# Antibody Fv variants against a PepSY domain-containing protein

Target, a PepSY domain-containing protein from Hyphomicrobiales: MRVITSTAILVLSTLPALADRAVTEDERAKLVAAAQAEGCSGGKFEMDEDDQQFEVDDAVCADGKKYDLKFDMQMKLKRKNLD

Starting Fv, numbered sequentially along each chain: VH: QVQLVQSGAEVKKPGSSVKVSCKASGGTSDLYYIGWVRQAPGQGLEWVGSVFYFTERKNYARKFQGRVTITADKSSNIAYMELTSLRFEDTAVYYCARTQLHYDSKTDGVRYYGMQVWGQGTTVTVSS VL: QSALTQPPSASGSPGQSVTISCTGTYNDIGGYNYVSWYQQHAGKVPKLMIFEVSKRPSGVPDRFSGSKSGNTASLTVSGLQAEDEADYYCSSGTGNPGSYVFGGGTKLTVL

Here is the predicted structure of the unmutated complex.
Amino acid sequence: MRVITSTAILVLSTLPALADRAVTEDERAKLVAAAQAEGCSGGKFEMDEDDQQFEVDDAVCADGKKYDLKFDMQMKLKRKNLD
Amino acid sequence: QVQLVQSGAEVKKPGSSVKVSCKASGGTSDLYYIGWVRQAPGQGLEWVGSVFYFTERKNYARKFQGRVTITADKSSNIAYMELTSLRFEDTAVYYCARTQLHYDSKTDGVRYYGMQVWGQGTTVTVSS
Amino acid sequence: QSALTQPPSASGSPGQSVTISCTGTYNDIGGYNYVSWYQQHAGKVPKLMIFEVSKRPSGVPDRFSGSKSGNTASLTVSGLQAEDEADYYCSSGTGNPGSYVFGGGTKLTVL
């Protein structure tokens, strides 16, 4: 008769917080179009997995100033903040 | 390929409203504008406004701000133009037209083709 | 707002070239490359002939060409044919994407 003693180590893994990811090429095409409809161009495009939103950092808009833009998953503008 | 079919002719009284529909069929992209352009009898083309179908962002000619509402229904592929407080000078043929967008990965920008596809036009007559 | 300025008429004989001008401002033609040209025969819907200043859609003959210099765009129709008799409209974007302005139109007559 075998007695198997298993020490179950409860590994409490701290899942890393969801990091921003690069946008896909399809997402980028749509975001560039959405940002340009707001009069903005350029910037760095990311997907924020935690907030489920798209981010465009350092976009240059019609007044010549830099803005951070946030779009929802339907690509509608949520926020436009001065950088 | 892409076709735009508009609602039928309308006869309206001054002070009333008209809502013209524009149904898109064909095509696979939702990166386009539906623009509204009118032409009064014997006159030139006049831009009324547009909607970016993808984001539903609207743009209106200053002349029509306050009287025009342009909308798009993504689920049915129908755009609408509603013009209120109609006047005799609003008598015109109202066209919808599609402007296709192309994302260019080299420039990371969007290029605008002109209004490539036009609806057949909707005659709106404002008469007492 | 401001319309683009076109001559009200232009004419030429078969086989000749005609150039139609379209003058705007820095806020439209001068500042952006969103110039388009439309042909409209009587009783018909407009047809796109030129976009992005100088590009032709598929099916438009290469005798139609476009250019711009400063605030003025030009449509040149070479090798004029009777079927080219129509109204011609320029349009331009204004820097606000999806917003456009049209010229007043030019009636081209082929003599």

Binding was never measured; all structures and outcomes here came from prediction.

## The heavy-chain loops and the target helix

The first variant was heavy Y103→Q + D108→E. Y103 had rested against target R28, A29 and V32, and D108 had formed a salt bridge with R28. Relative to the parent, the starting design, predicted binding deteriorated. The variant could not be placed reliably on the target. Glutamate kept the charge, but its extra length or the loss of the tyrosine ring may have disturbed the fit.

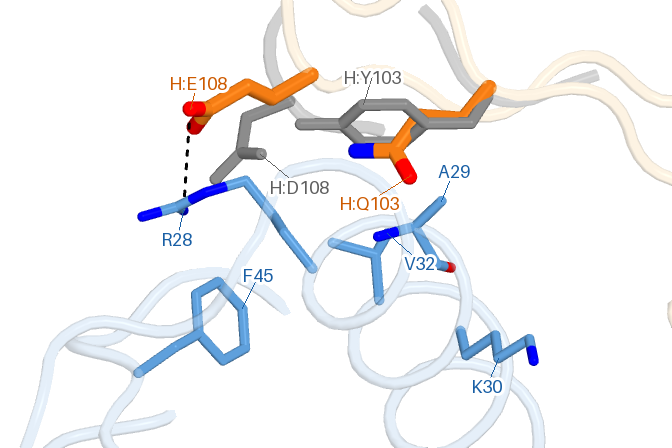
Heavy Y103→Q + D108→E near target R28, A29 and V32, with old side chains gray, new ones orange and target residues blue. Here and below, any dashes link polar atoms that lie close in one sampled model; the discussion ignores those that don't recur across predictions.

Heavy L31→I + F52→R altered the leucine touching target K30 and the ring lying over A33 and A37. The modelled association was disfavored relative to the parent, and its geometry was uncertain. Alanines offer only small nonpolar surfaces, so an arginine there may have lacked a partner for its charge.

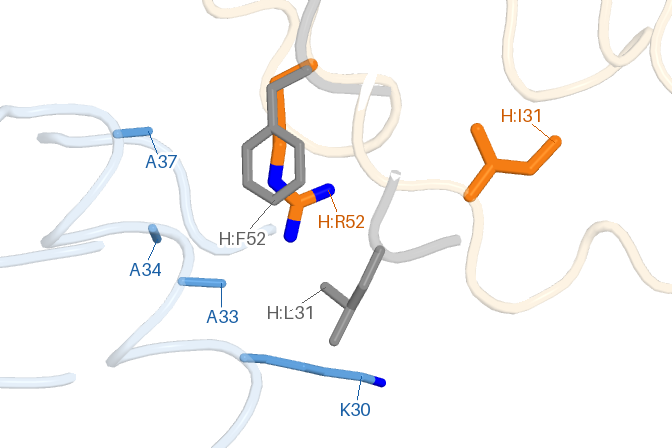
Heavy L31→I + F52→R, laid onto the parent's pose, with target K30, A33 and A37.

In heavy D108→P + G109→L, the aspartate had paired with target R28 and the glycine had grazed V32. The changes yielded a looser predicted binder, with no dependable placement. Proline cannot form the salt bridge, and it may also have constrained CDR-H3 unfavorably.

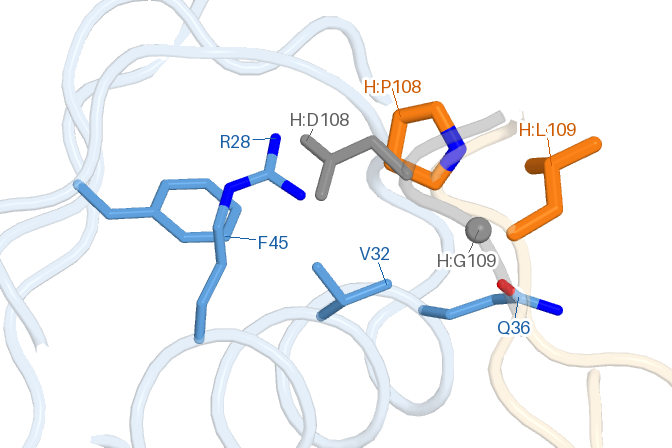
Heavy D108→P + G109→L beside target R28, V32 and Q36.

Next came heavy R57→Y + D108→S. R57 had lain against target A37 and E38, hydrogen-bonding to the backbone of the former and pairing with the charge of the latter, while D108 had engaged R28. The computed outcome was a decline. No clear binding mode emerged, plausibly because neutral side chains could sustain neither salt bridge.

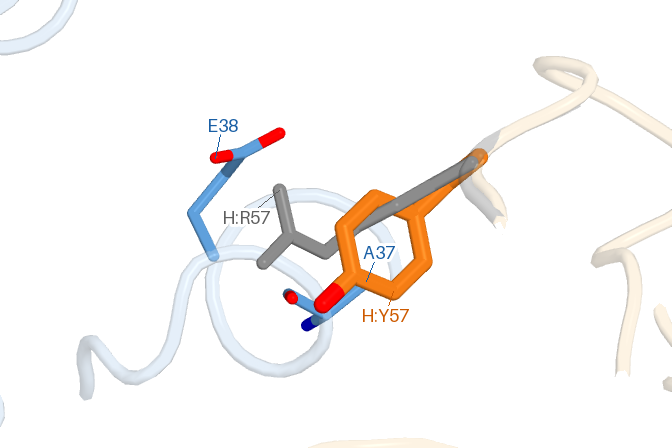
Heavy R57→Y, laid onto the parent's pose, with target A37 and E38.

## Around target A33, Q36 and A37

Heavy Y33→S + light P97→R replaced a tyrosine that brushed target A37 and a CDR-L3 proline seated against Q36 and A37. Predicted binding fell below the parent's, and the complex was poorly defined. A long, charged arginine may have been ill suited to the spot filled by a compact proline.

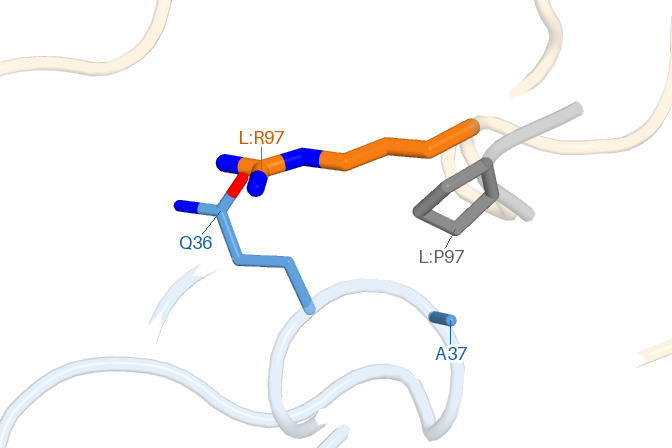
Light P97→R, laid onto the parent's pose, with target Q36 and A37.

Heavy F52→Y + L101→R changed the ring over target A33 and A37 and a leucine just reaching A33. The parent's association was favored in the prediction, which left the variant's position unsettled. Both changes brought polar groups toward alanine side chains, which could not have replaced the water those groups would shed.

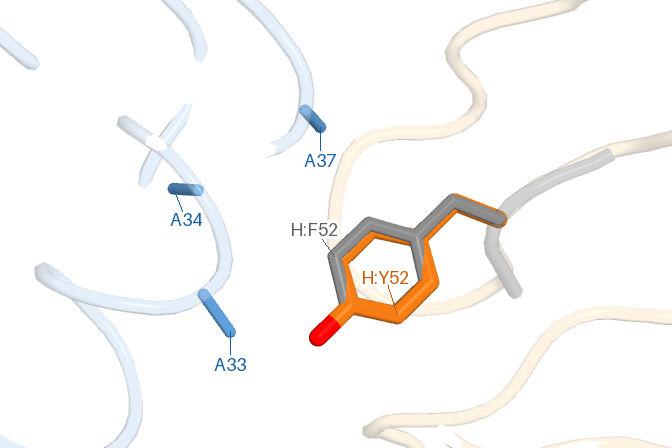
Heavy F52→Y, laid onto the parent's pose, with target A33, A34 and A37.

Heavy F52→W + V110→Y enlarged both that ring and the valine contacting target V32, A33 and Q36. This yielded a binder expected to be looser than the parent, without a trustworthy pose. Tryptophan's bulk or tyrosine's hydroxyl may have been hard to accommodate against the helix.

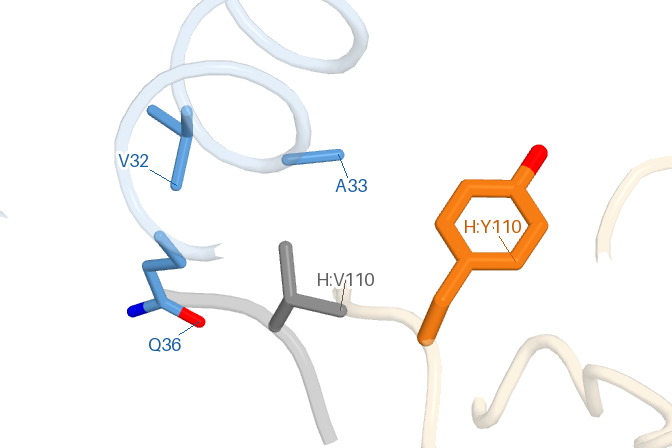
Heavy V110→Y, laid onto the parent's pose, with target V32, A33 and Q36.

Another variant carried heavy Y33→R + Y103→W, replacing the tyrosine at the edge of target A37 and the one against R28, A29 and V32. The modelled result was a decline. How it would sit remained unclear, so the contacts could not distinguish the effect of the added charge from that of the larger ring.

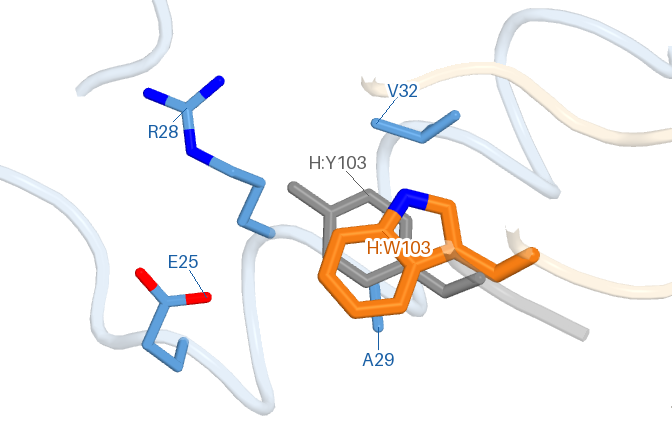
Heavy Y103→W near target R28, A29 and V32.

Heavy L101→Y + G109→D changed residues in slight contact with target A33 and V32, respectively. Predicted binding worsened, and no reliable arrangement was found. A hydroxyl and a carboxylate may have been poor matches for these nonpolar neighbors. The starting design remained the parent.

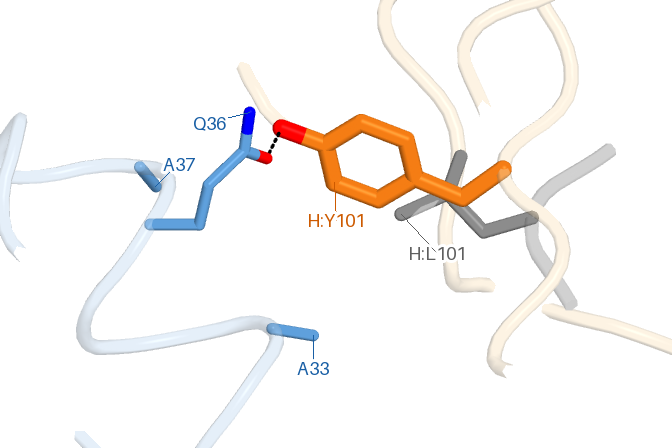
Heavy L101→Y with target A33, Q36 and A37.

## The K30–M75 surface and the helix flanks

In heavy F54→L + G109→L, the phenylalanine had rested on target K30 and M75, and the glycine had only skimmed V32. The computed association was strongly favored, and this variant became the parent. L54 kept the ring's partners, while L109 lightly met V32, Q36 and S41. Heavy E56 settled against target K76, and heavy V110 lost its packing with Q36.

Leucine may have fitted the flexible K30 and M75 side chains better than a rigid ring, though these modest shifts hardly explained so large a gain. G109→L had earlier fared worse alongside D108→P, so its effect was either dependent on its companion or outweighed by it.

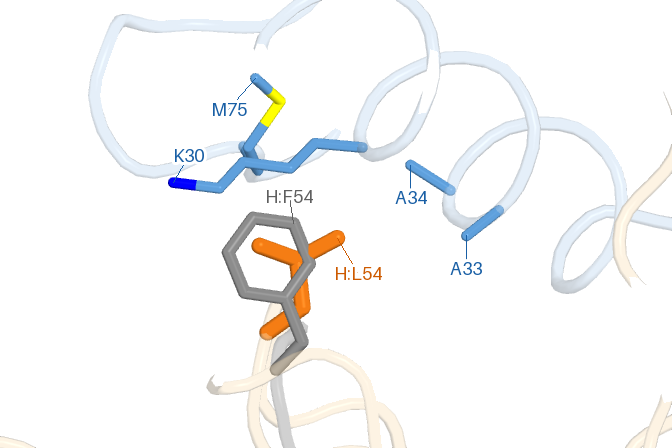
Heavy F54→L with target K30, A33, A34 and M75.

Heavy L31→F + L109→I followed. In the new parent, L31 had only brushed target K30 and A33, and L109 had been marginally in touch with V32, Q36 and S41. The pair yielded a looser predicted binder and was dropped. F31 made firmer contact with A33, while I109 still grazed V32 and Q36 but not S41. Isoleucine branches close to the backbone, which may have suited this loop less well.

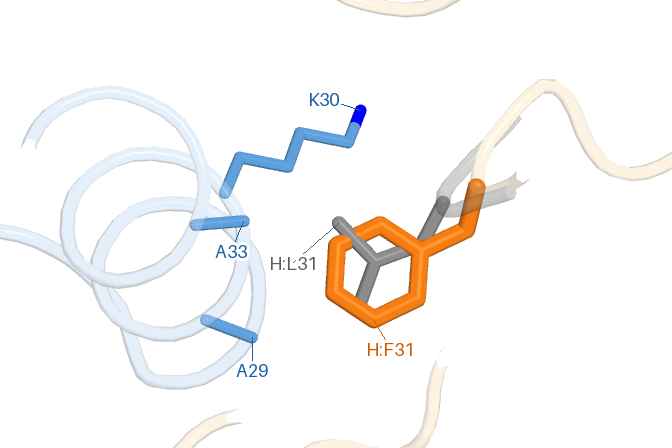
Heavy L31→F with target A29, K30 and A33.

Heavy R57→N + Y112→V replaced the arginine that held target A37 and paired with E38, along with a tyrosine on the fringe of Q36. The predicted outcome was a decline. N57 hydrogen-bonded to E38 but gave up the salt bridge and the hold on A37, which light P97 also lost. V112 still brushed Q36. The short, neutral amide was probably an incomplete substitute for arginine's reach and charge.

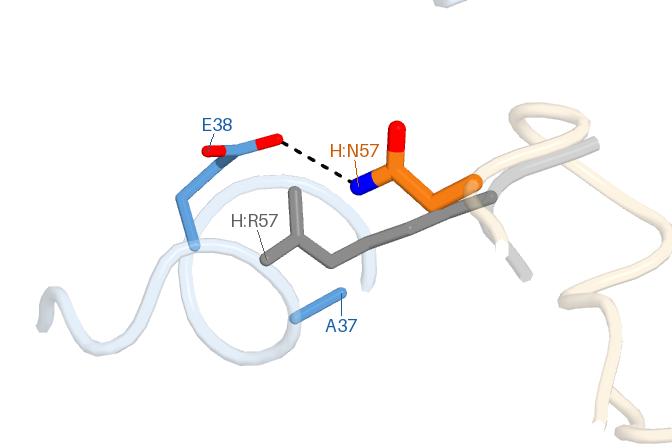
Heavy R57→N with target A37 and E38.

In heavy T55→S + V110→F, the threonine had contacted target A34 and M75. The valine had lain against V32 and A33, with a backbone hydrogen bond to Q36. Modelled binding improved, and both changes were carried forward. F110 retained those interactions and extended to A29, heavy L109 closed in on Q36, and S55 sat lightly near A34, A37, M75 and K76.

The gain came even though heavy Y103 withdrew from A29 and V32 and heavy R57 lost its hydrogen bond to A37. The new ring may have taken over the nonpolar patch that Y103 had covered. Tyrosine at 110 had fared worse, but it carried a hydroxyl and came with F52→W in a different parent.

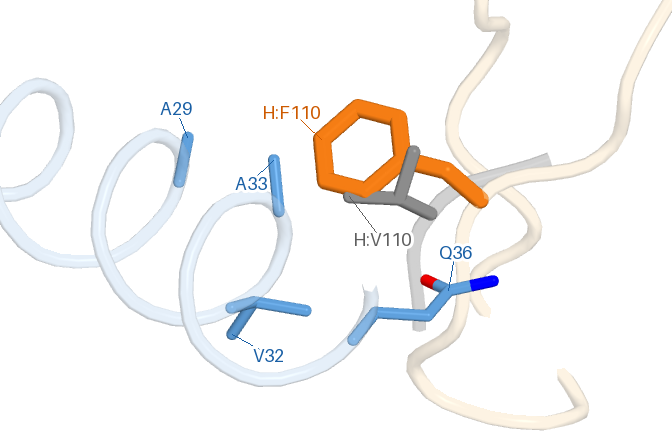
Heavy V110→F with target A29, V32, A33 and Q36.

## Heavy position 31 and the surrounding loops

Heavy L31→F + Y113→Q changed a leucine now only skimming target A33 and a tyrosine with no lasting target contact. The predicted association was favored, making this the parent. F31 spread across A29, K30 and A33, while Q113 also made no persistent contact. Broader coverage of the helix was a plausible reason, but an indirect effect of Q113 could not be excluded. L31→F had done worse with L109→I in an earlier parent, so it was no guarantee of improvement.

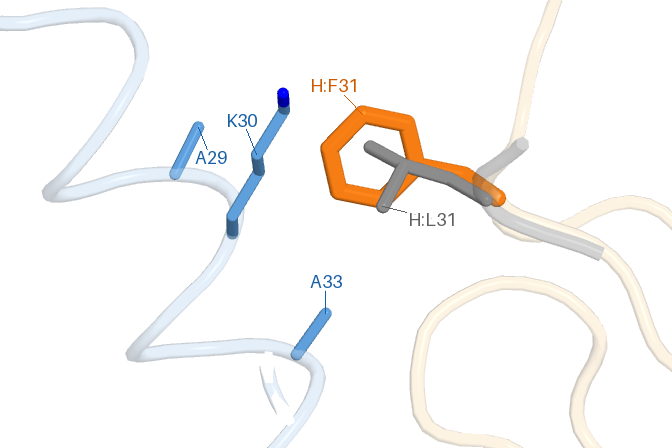
Heavy L31→F beside target A29, K30 and A33.

Heavy L109→P + Y112→R replaced the leucine resting on target Q36 and the tyrosine that just reached it. This yielded a much looser predicted binder. P109 lay against V32 instead, R112 found no stable partner, and heavy D108 lost its salt bridge with R28. Proline may have reshaped the loop and pulled the neighboring aspartate out of position.

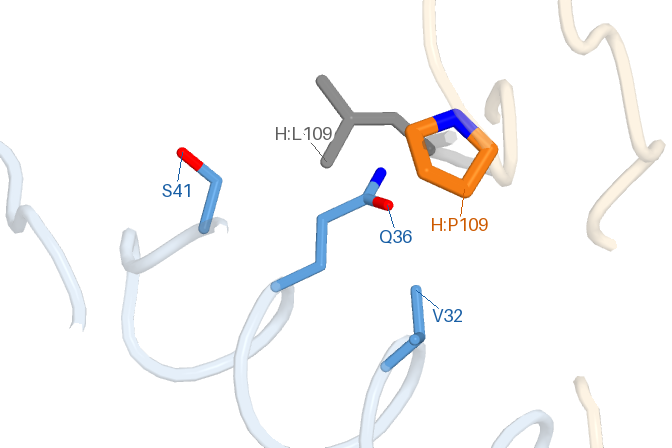
Heavy L109→P with target V32, Q36 and S41.

In heavy F31→W + D108→N, the ring had covered target A29, K30 and A33, and the aspartate had paired with R28. The computed outcome was a steep decline. W31 made no sustained contact, and N108 merely grazed V32. Tryptophan may have been too large for the site, and the neutral amide did not preserve the link to R28.

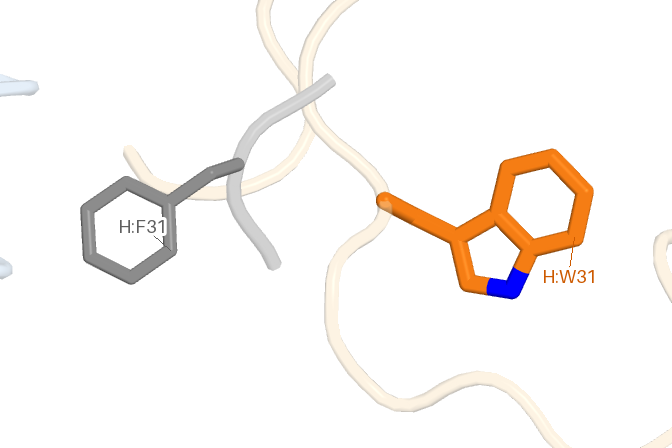
Heavy F31→W, with the parent laid onto the new pose and no target residue near enough to draw.

Heavy F31→I + F52→L exchanged the ring over target A29, K30 and A33 and the ring over A33 and A37 for aliphatic side chains. Predicted binding deteriorated. I31 retained only K30, and L52 made faint contact with A33, A34 and A37. Heavy L54 gained contact with A34 and heavy S55 with M75, apparently too little to offset the thinner coverage of the helix.

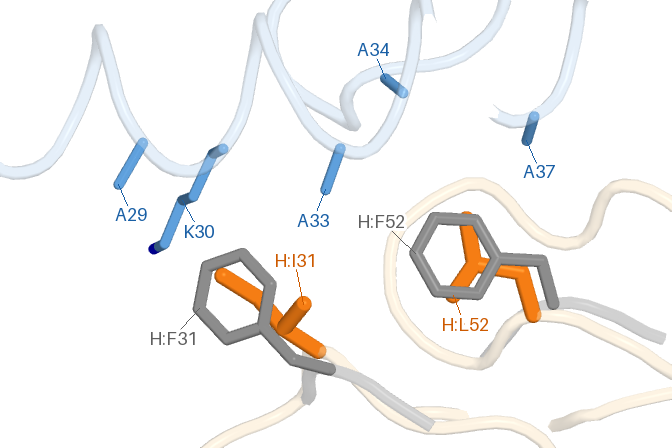
Heavy F31→I + F52→L with target A29, K30, A33, A34 and A37.

## What the predictions favor at this site

The best design carried heavy L31→F + F54→L + T55→S + G109→L + V110→F + Y113→Q. Its predicted binding was far better than the start's, and its interface was modelled with confidence.

Final Fv: VH: QVQLVQSGAEVKKPGSSVKVSCKASGGTSDFYYIGWVRQAPGQGLEWVGSVFYLSERKNYARKFQGRVTITADKSSNIAYMELTSLRFEDTAVYYCARTQLHYDSKTDLFRYQGMQVWGQGTTVTVSS VL: QSALTQPPSASGSPGQSVTISCTGTYNDIGGYNYVSWYQQHAGKVPKLMIFEVSKRPSGVPDRFSGSKSGNTASLTVSGLQAEDEADYYCSSGTGNPGSYVFGGGTKLTVL

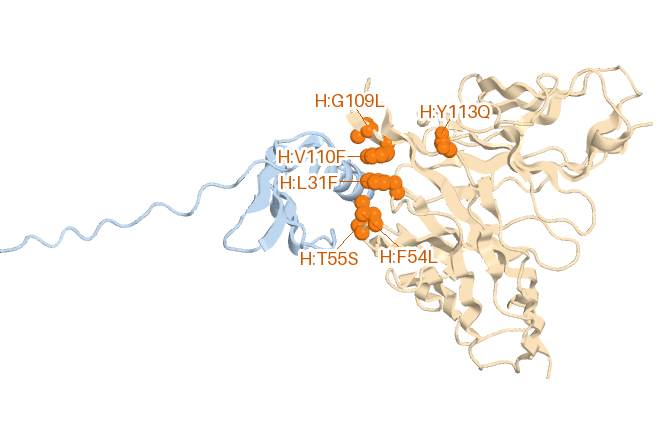
The final complex, with the target pale blue, the binder pale orange and side chains that differ from the start as orange spheres.

The predictions favored nonpolar cover for the target's alanine-rich helix. Phenylalanines at heavy 31, 52 and 110 met around A33 and together covered A29, K30, V32 and A37. Leucine suited heavy 54, against K30 and M75, and heavy 109, against Q36. Small residues completed the surface, with heavy S55 at A34 and light P97 at A37 and G39.

Around this patch, the favored design matched the target's charges: heavy D108 with R28, heavy R57 with E38 and heavy E56 with K76. Hydrogen bonds linked the heavy F110 backbone to target Q36, and heavy framework K74 to the backbone of target Q74.

Changes always came in pairs, so no single one was proven responsible. With that limit, the predictions argued against replacing heavy F52, R57 or D108, against tryptophan or isoleucine at heavy 31, against proline at heavy 108 or 109, and against new charges facing the nonpolar part of the helix.